# Fitting a helical minibinder to ribosomal protein bL9

This site on the large ribosomal subunit protein bL9 posed a mixed chemical problem. Aromatic rings, which favor a nonpolar covering, lay among charged side chains and backbone groups, which need polar partners when water is displaced. A binder had to accommodate both.

Target sequence: MKVVLQDRVANLGIAGDIVIVKDGYARNFLIPQGLAKFADQAALNEAEALRAKAEKAEVERLAKMEEQLKAVEGKSFTIERKADDNGSLFGSVSAKDVLDRINEGGSTFTEADLSWEAKKEVGEYEATLWLDSERNAKITINITEETE

Starting 75-residue minibinder: SNEYLEVIAKRQLEQVFEYLEKDPDIELFKILFKDLFEQALDMIEDKKERKVYRKLYKKYKKKYLKKLKKIKKKQ

Backbone model:
Amino acid sequence: MKVVLQDRVANLGIAGDIVIVKDGYARNFLIPQGLAKFADQAALNEAEALRAKAEKAEVERLAKMEEQLKAVEGKSFTIERKADDNGSLFGSVSAKDVLDRINEGGSTFTEADLSWEAKKEVGEYEATLWLDSERNAKITINITEETE
Amino acid sequence: SNEYLEVIAKRQLEQVFEYLEKDPDIELFKILFKDLFEQALDMIEDKKERKVYRKLYKKYKKKYLKKLKKIKKKQ
Repeated sequence: MKVVLQDRVANLGIAGDIVIVKDGYARNFLIPQGLAKFADQAALNEAEALRAKAEKAEVERLAKMEEQLKAVEGKSFTIERKADDNGSLFGSVSAKDVLDRINEGGSTFTEADLSWEAKKEVGEYEATLWLDSERNAKITINITEETE
Repeated sequence: SNEYLEVIAKRQLEQVFEYLEKDPDIELFKILFKDLFEQALDMIEDKKERKVYRKLYKKYKKKYLKKLKKIKKKQ
């Protein structure tokens, strides 16, 4: 199905973009949510103006995200957890746990932006925050035994 | 990279999950998941990357389906 985006959609495009998508995705999600319109002549006529406005907003959004990446690049974050005598955690440190710790500084990353496999042991680990295929930040996550 | 392929899959599924968690619909999730997978796969030309993406997508399908079922039970 050919549609005109009405808003930014992850991995698909920005408002005013004309894209081909699977019928179920369009009919069951994009169109009912107002994220896209079927690409009839009326929608196509408005697409260029919509895209011009969205391109300006996208430049600003990317600049803000890149600023956040730069602010965290190379930084180290500590997460304290209860562990046994062997350094094994009683639970795990999930991507959500890591994300929440990173965002305490005011950043707006989402779980999807983070490359992290849940860890079950104390240690020093690397995580990656992604903006796009070319831009990312490497950070260190220190999982340490909780002190009383 | 394989790490960024995972980010692509997660971002797309996160958006759909956030919509569905408000009023969970397991059958709708299955439809959207299939269509999103096929659409993303059509965009990946490299055979090795397609295999990696299939594995990643199955992983996140299972994860989000579990989460959605838990939310539905609580309603």

All structures and binding effects were computed rather than measured, and may be mistaken.

Binder helix 1 ran from target Trp130 past Ala112 to Phe29, while helix 2 lay against target Val21, Tyr25 and Asn28. Helix 3 offered lysines to target Glu111 and Glu117. Each design was compared with its parent, the best design up to that point.

## V7R+Q39W

Computed binding went down sharply with V7R+Q39W. In helix 1, Arg7 kept valine's contact with target Trp130 and reached Asp132, but binder Arg11 lost its hydrogen bonds to the target backbone. In helix 2, Trp39 gave up glutamine's contacts with target Lys22 and Tyr25 for Leu12 and Ile20. Either larger side chain may have disturbed the fit.

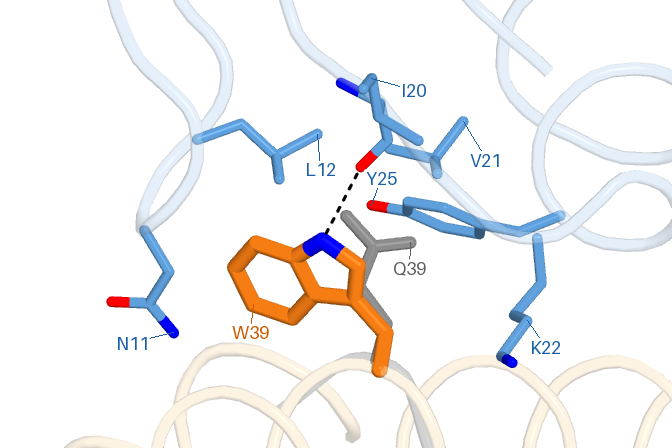
Q39W near target Ile20, Val21, Lys22 and Tyr25, with the old side chain gray, the new one orange and target residues blue. Only one of the repeated predictions is pictured each time, with dashes for its possible hydrogen bonds; the text counts only contacts that most of the models share.

## R11K+L28Y+E38D+Q39R

The design R11K+L28Y+E38D+Q39R was predicted to bind far worse. In the parent, Arg11 paired with target Asp113 and hydrogen-bonded to the backbone of Trp130 and Leu131, a network that lysine's single amine would struggle to reproduce. No reliable complex emerged, however, and no one mutation could be blamed.

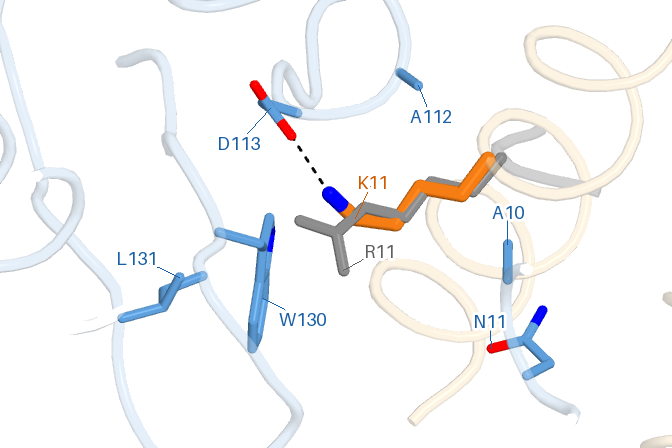
R11K beside target Asp113, Trp130 and Leu131.

## Y4W+V7Y

Predicted affinity decreased with Y4W+V7Y. Binder Trp4 kept tyrosine's partners, and Tyr7 extended beyond target Trp130 to Ala112 and Asp113. Binder Ile8 and Arg11 each lost a hydrogen bond, suggesting that the added bulk displaced polar contacts along helix 1.

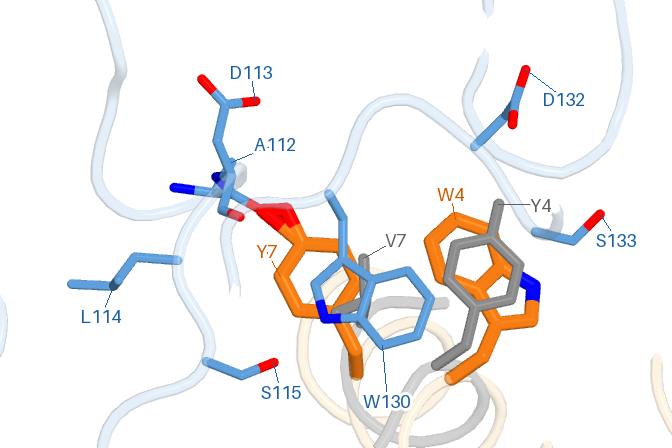
Y4W and V7Y with target Ala112, Asp113, Trp130 and Asp132.

## Q12P+M43K

Q12P+M43K was predicted to be beneficial and became the parent. Pro12 grazed target Ala10 as well as Asn11, and Lys43 approached Asn11, whereas methionine had lacked a steady partner. Farther away, binder Tyr4 gained a hydrogen bond to the backbone of target Ser133, and binder Lys67 a salt bridge to target Glu111. Proline can bend a helix and may have reseated this one, although the mutations were not tested separately.

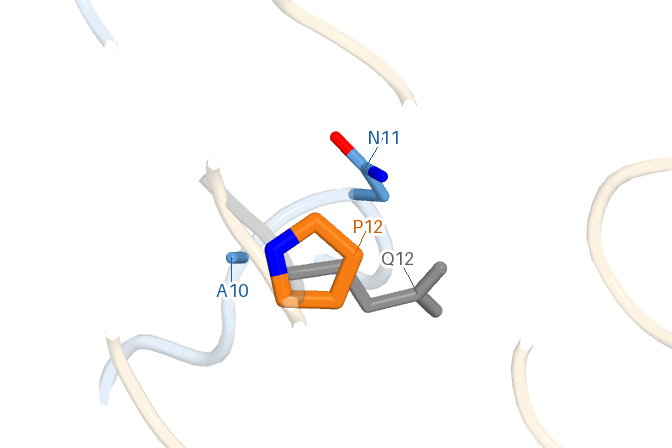
Q12P next to target Ala10 and Asn11.

## R11I

R11I reduced predicted binding. Isoleucine rested against target Ala10, Asn11 and Ala112, but its hydrocarbon side chain could replace neither the salt bridge to Asp113 nor the bonds to the Trp130 and Leu131 backbone. Packing alone apparently did not compensate for arginine's guanidinium group.

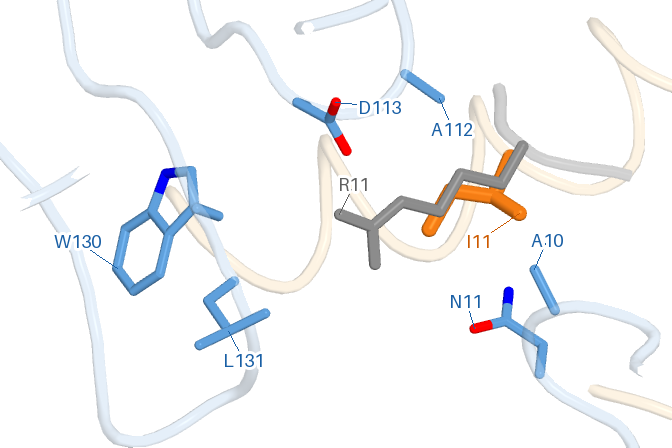
R11I among target Ala112, Asp113, Trp130 and Leu131.

## Y19F

Predicted binding was essentially unchanged by Y19F, and the parent was kept. Both rings lay against target Phe29, Gln33 and Leu35, so the tyrosine hydroxyl seemed to contribute little.

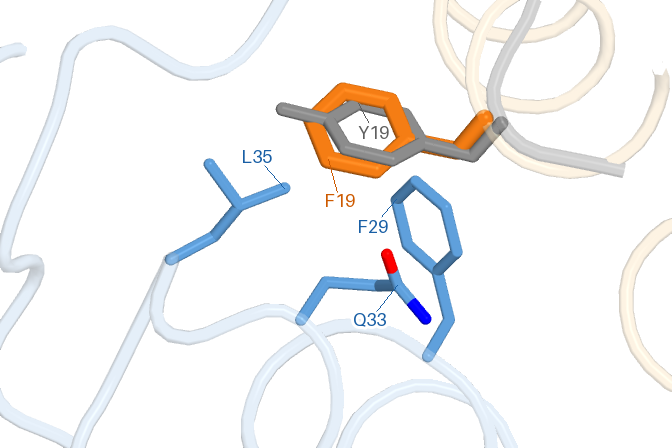
Y19F with target Phe29, Gln33 and Leu35.

## K10W+Q39I

K10W+Q39I was predicted to be strongly deleterious. Binder Lys10 had hydrogen-bonded to the target backbone at Glu111 and Leu114, and binder Gln39 to that at Lys22. These bonds may have been sacrificed, but the modelled complex was too uncertain to tell.

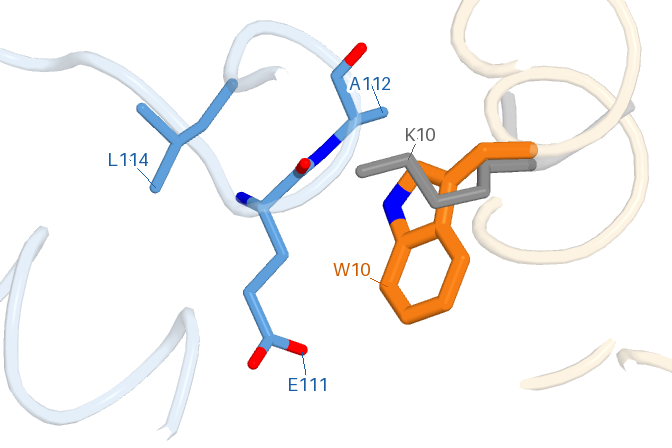
K10W near target Glu111, Ala112 and Leu114.

## V16W

With V16W, computed binding went down. Tryptophan touched only target Phe29, as valine had, while binder Asp35 lost its hydrogen bond to the backbone of target Gly24. The large ring on helix 1 may have nudged helix 2 aside.

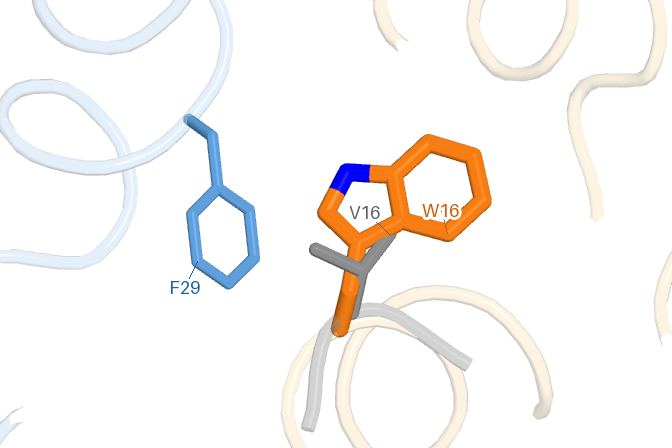
V16W beside target Phe29.

## R11Y+P12L+Y19W+E38R

Predicted affinity decreased greatly with R11Y+P12L+Y19W+E38R. Binder Tyr11 lacked arginine's polar network, Trp19 no longer reached target Leu35, and Leu12 made only glancing contact. Binder Arg38 brought positive charge near target Lys22, so repulsion plausibly compounded the lost bonds.

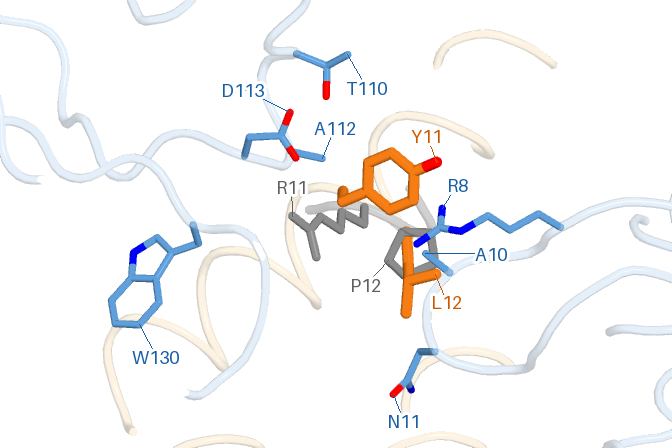
R11Y and P12L with target Ala10, Asn11, Ala112 and Asp113.

## Y4K+E14N

The Y4K+E14N design was predicted to bind worse. Lys4 still touched target Trp130 but lost the contact with Asp132 and the bond to Ser133. Binder Asn14, shorter than glutamate and uncharged, lost the hydrogen bonds to target Thr110, Glu111 and Ala112. Either loss could have accounted for the result.

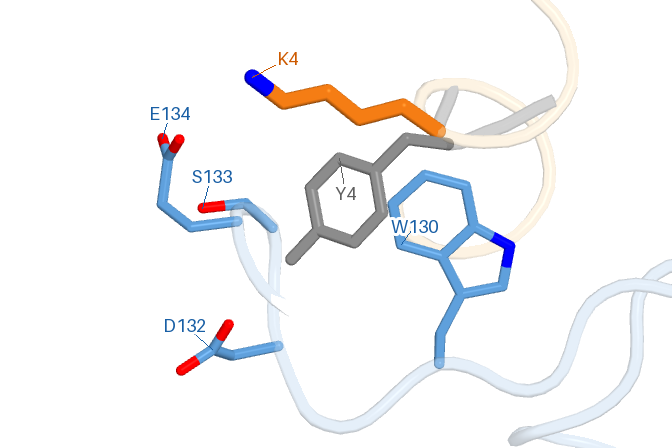
Y4K near target Trp130, Asp132 and Ser133.

## E6Y+K10N+P12I+K67L

E6Y+K10N+P12I+K67L greatly reduced predicted binding. It removed binder Pro12 and the two lysines that had engaged target Glu111. Less positive charge may have suited this acidic patch poorly, but the binder could not be placed reliably enough to establish a cause.

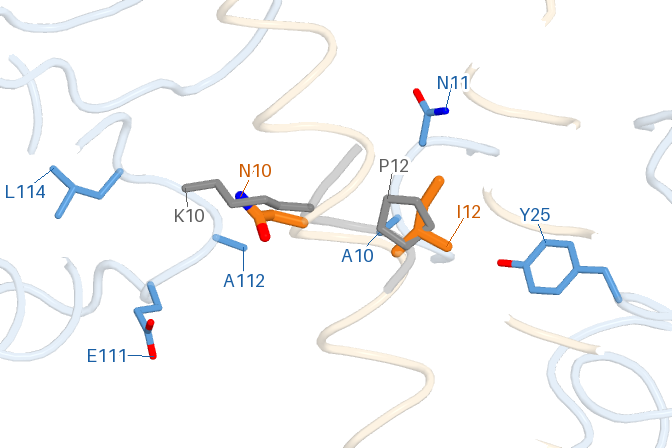
K10N and P12I with target Ala10, Asn11, Glu111 and Leu114.

## Q15E

Predicted affinity increased with Q15E, which was carried forward. Glutamate kept glutamine's hydrogen bond to the backbone of target Ala10 and shifted its packing from Val9 to Ala10. A carboxylate can accept a stronger hydrogen bond than an amide, which may have outweighed the loss of binder Tyr4's bond to target Ser133.

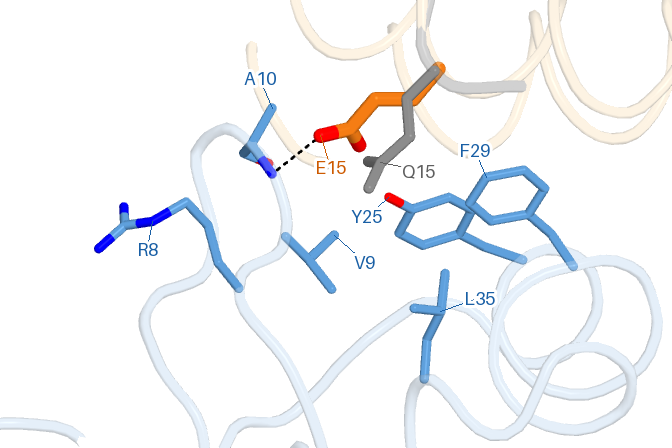
Q15E beside target Arg8, Val9 and Ala10.

## N2E

N2E was predicted to be neutral and was not retained. Neither residue, at the start of helix 1, made lasting contact with the target, so the added charge probably had little to act on.

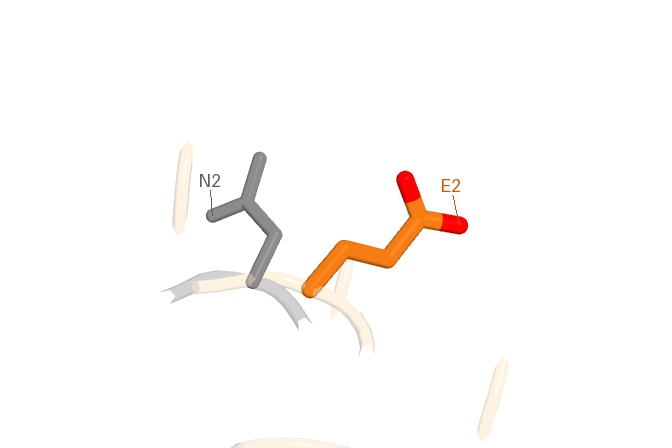
N2E, with no target residue near enough to be drawn.

## Y4F+L13S+E14Q+Q39N

Computed binding went down steeply with Y4F+L13S+E14Q+Q39N. Binder Phe4 and Asn39 kept their predecessors' contacts, but Gln14 lost the bond to target Thr110, and binder Glu3 its salt bridge to target Lys138. Position 13 had no steady target partner, though serine there might have weakened the binder's fold. The contacts only partly explained so large a decline.

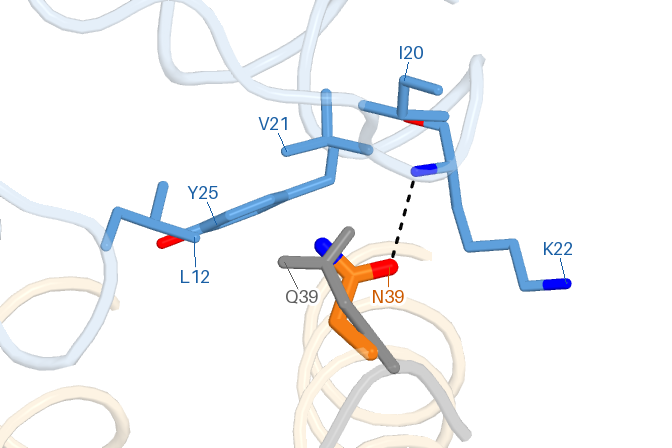
Q39N near target Val21, Lys22 and Tyr25.

## V7I+I8L+R11K+E38W

V7I+I8L+R11K+E38W was predicted to bind much worse. No dependable bound arrangement was found. Loss of binder Arg11 was a reasonable suspect, since every design replacing it had fared poorly, but the other mutations could have contributed.

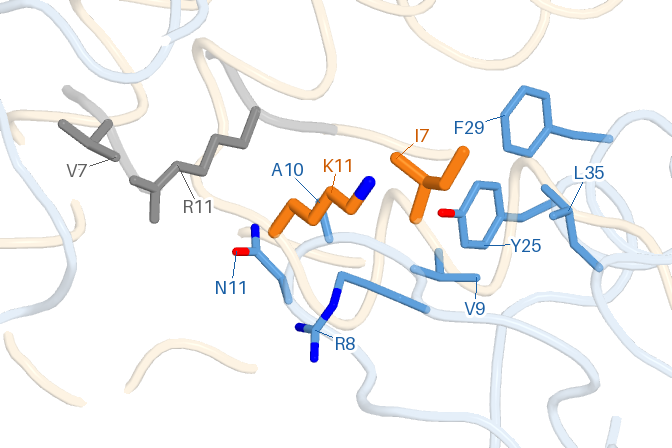
R11K and V7I laid onto the parent's pose, with target Ala10, Asn11, Tyr25 and Phe29.

## E38D+Q39M+D42E+Y60Q

Predicted binding was improved by E38D+Q39M+D42E+Y60Q, and all four mutations were kept. Flexible, nonpolar Met39 gave up glutamine's hydrogen bond and nestled against target Val21, Lys22 and Tyr25. Binder Glu42, one methylene longer than aspartate, formed a salt bridge to target Lys22 that the parent lacked. Binder Asp38 remained peripheral and Gln60 had no steady contact, making positions 39 and 42 the likelier contributors, although neither was isolated.

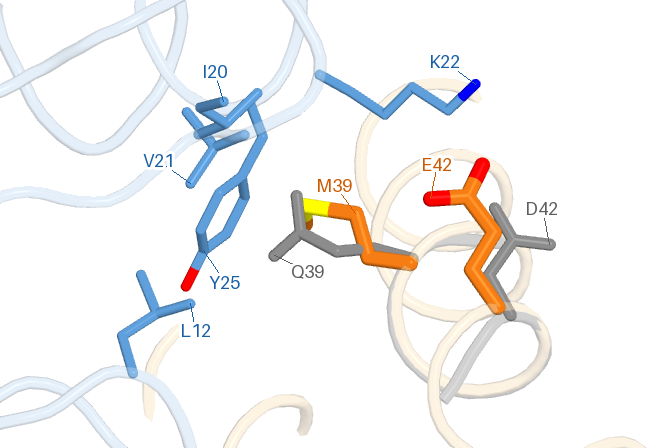
Q39M and D42E with target Val21, Lys22 and Tyr25.

## Q12P+Q15E+E38D+Q39M+D42E+M43K+Y60Q

The best design combined these seven mutations. It gave a confidently modelled interface and was predicted to bind far better than the starting minibinder.

Final sequence: SNEYLEVIAKRPLEEVFEYLEKDPDIELFKILFKDLFDMALEKIEDKKERKVYRKLYKKQKKKYLKKLKKIKKKQ

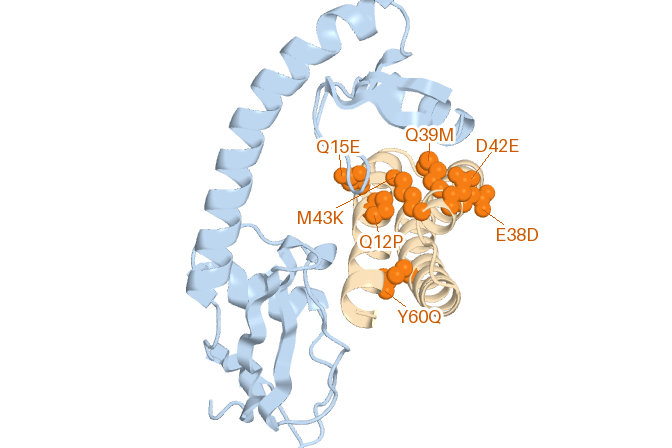
The final complex, with the target pale blue, the binder pale orange and side chains that differ from the start as orange spheres.

On binder helix 1, the predictions favored Arg11 to join target Asp113 to the Trp130 and Leu131 backbone, and Glu15 to engage target Ala10. Combined mutations gave weaker support to binder Lys10 and Glu14 as hydrogen-bonding partners for target residues 110 to 114. Compact Val16 suited target Phe29, with either tyrosine or phenylalanine at binder position 19, while binder Tyr4 and Val7 covered target Trp130.

On helix 2, the favored combination placed Met39 against target Val21 and Tyr25 and Glu42 beside target Lys22, with binder Asp35 bonded to the target backbone. Binder Lys43 and Pro12 were favored as a pair near target Asn11. The predictions argued against replacing binder Arg11 or putting tryptophan at position 16 and, less directly, against enlarging position 7 or removing the lysines that faced the target's acidic patch.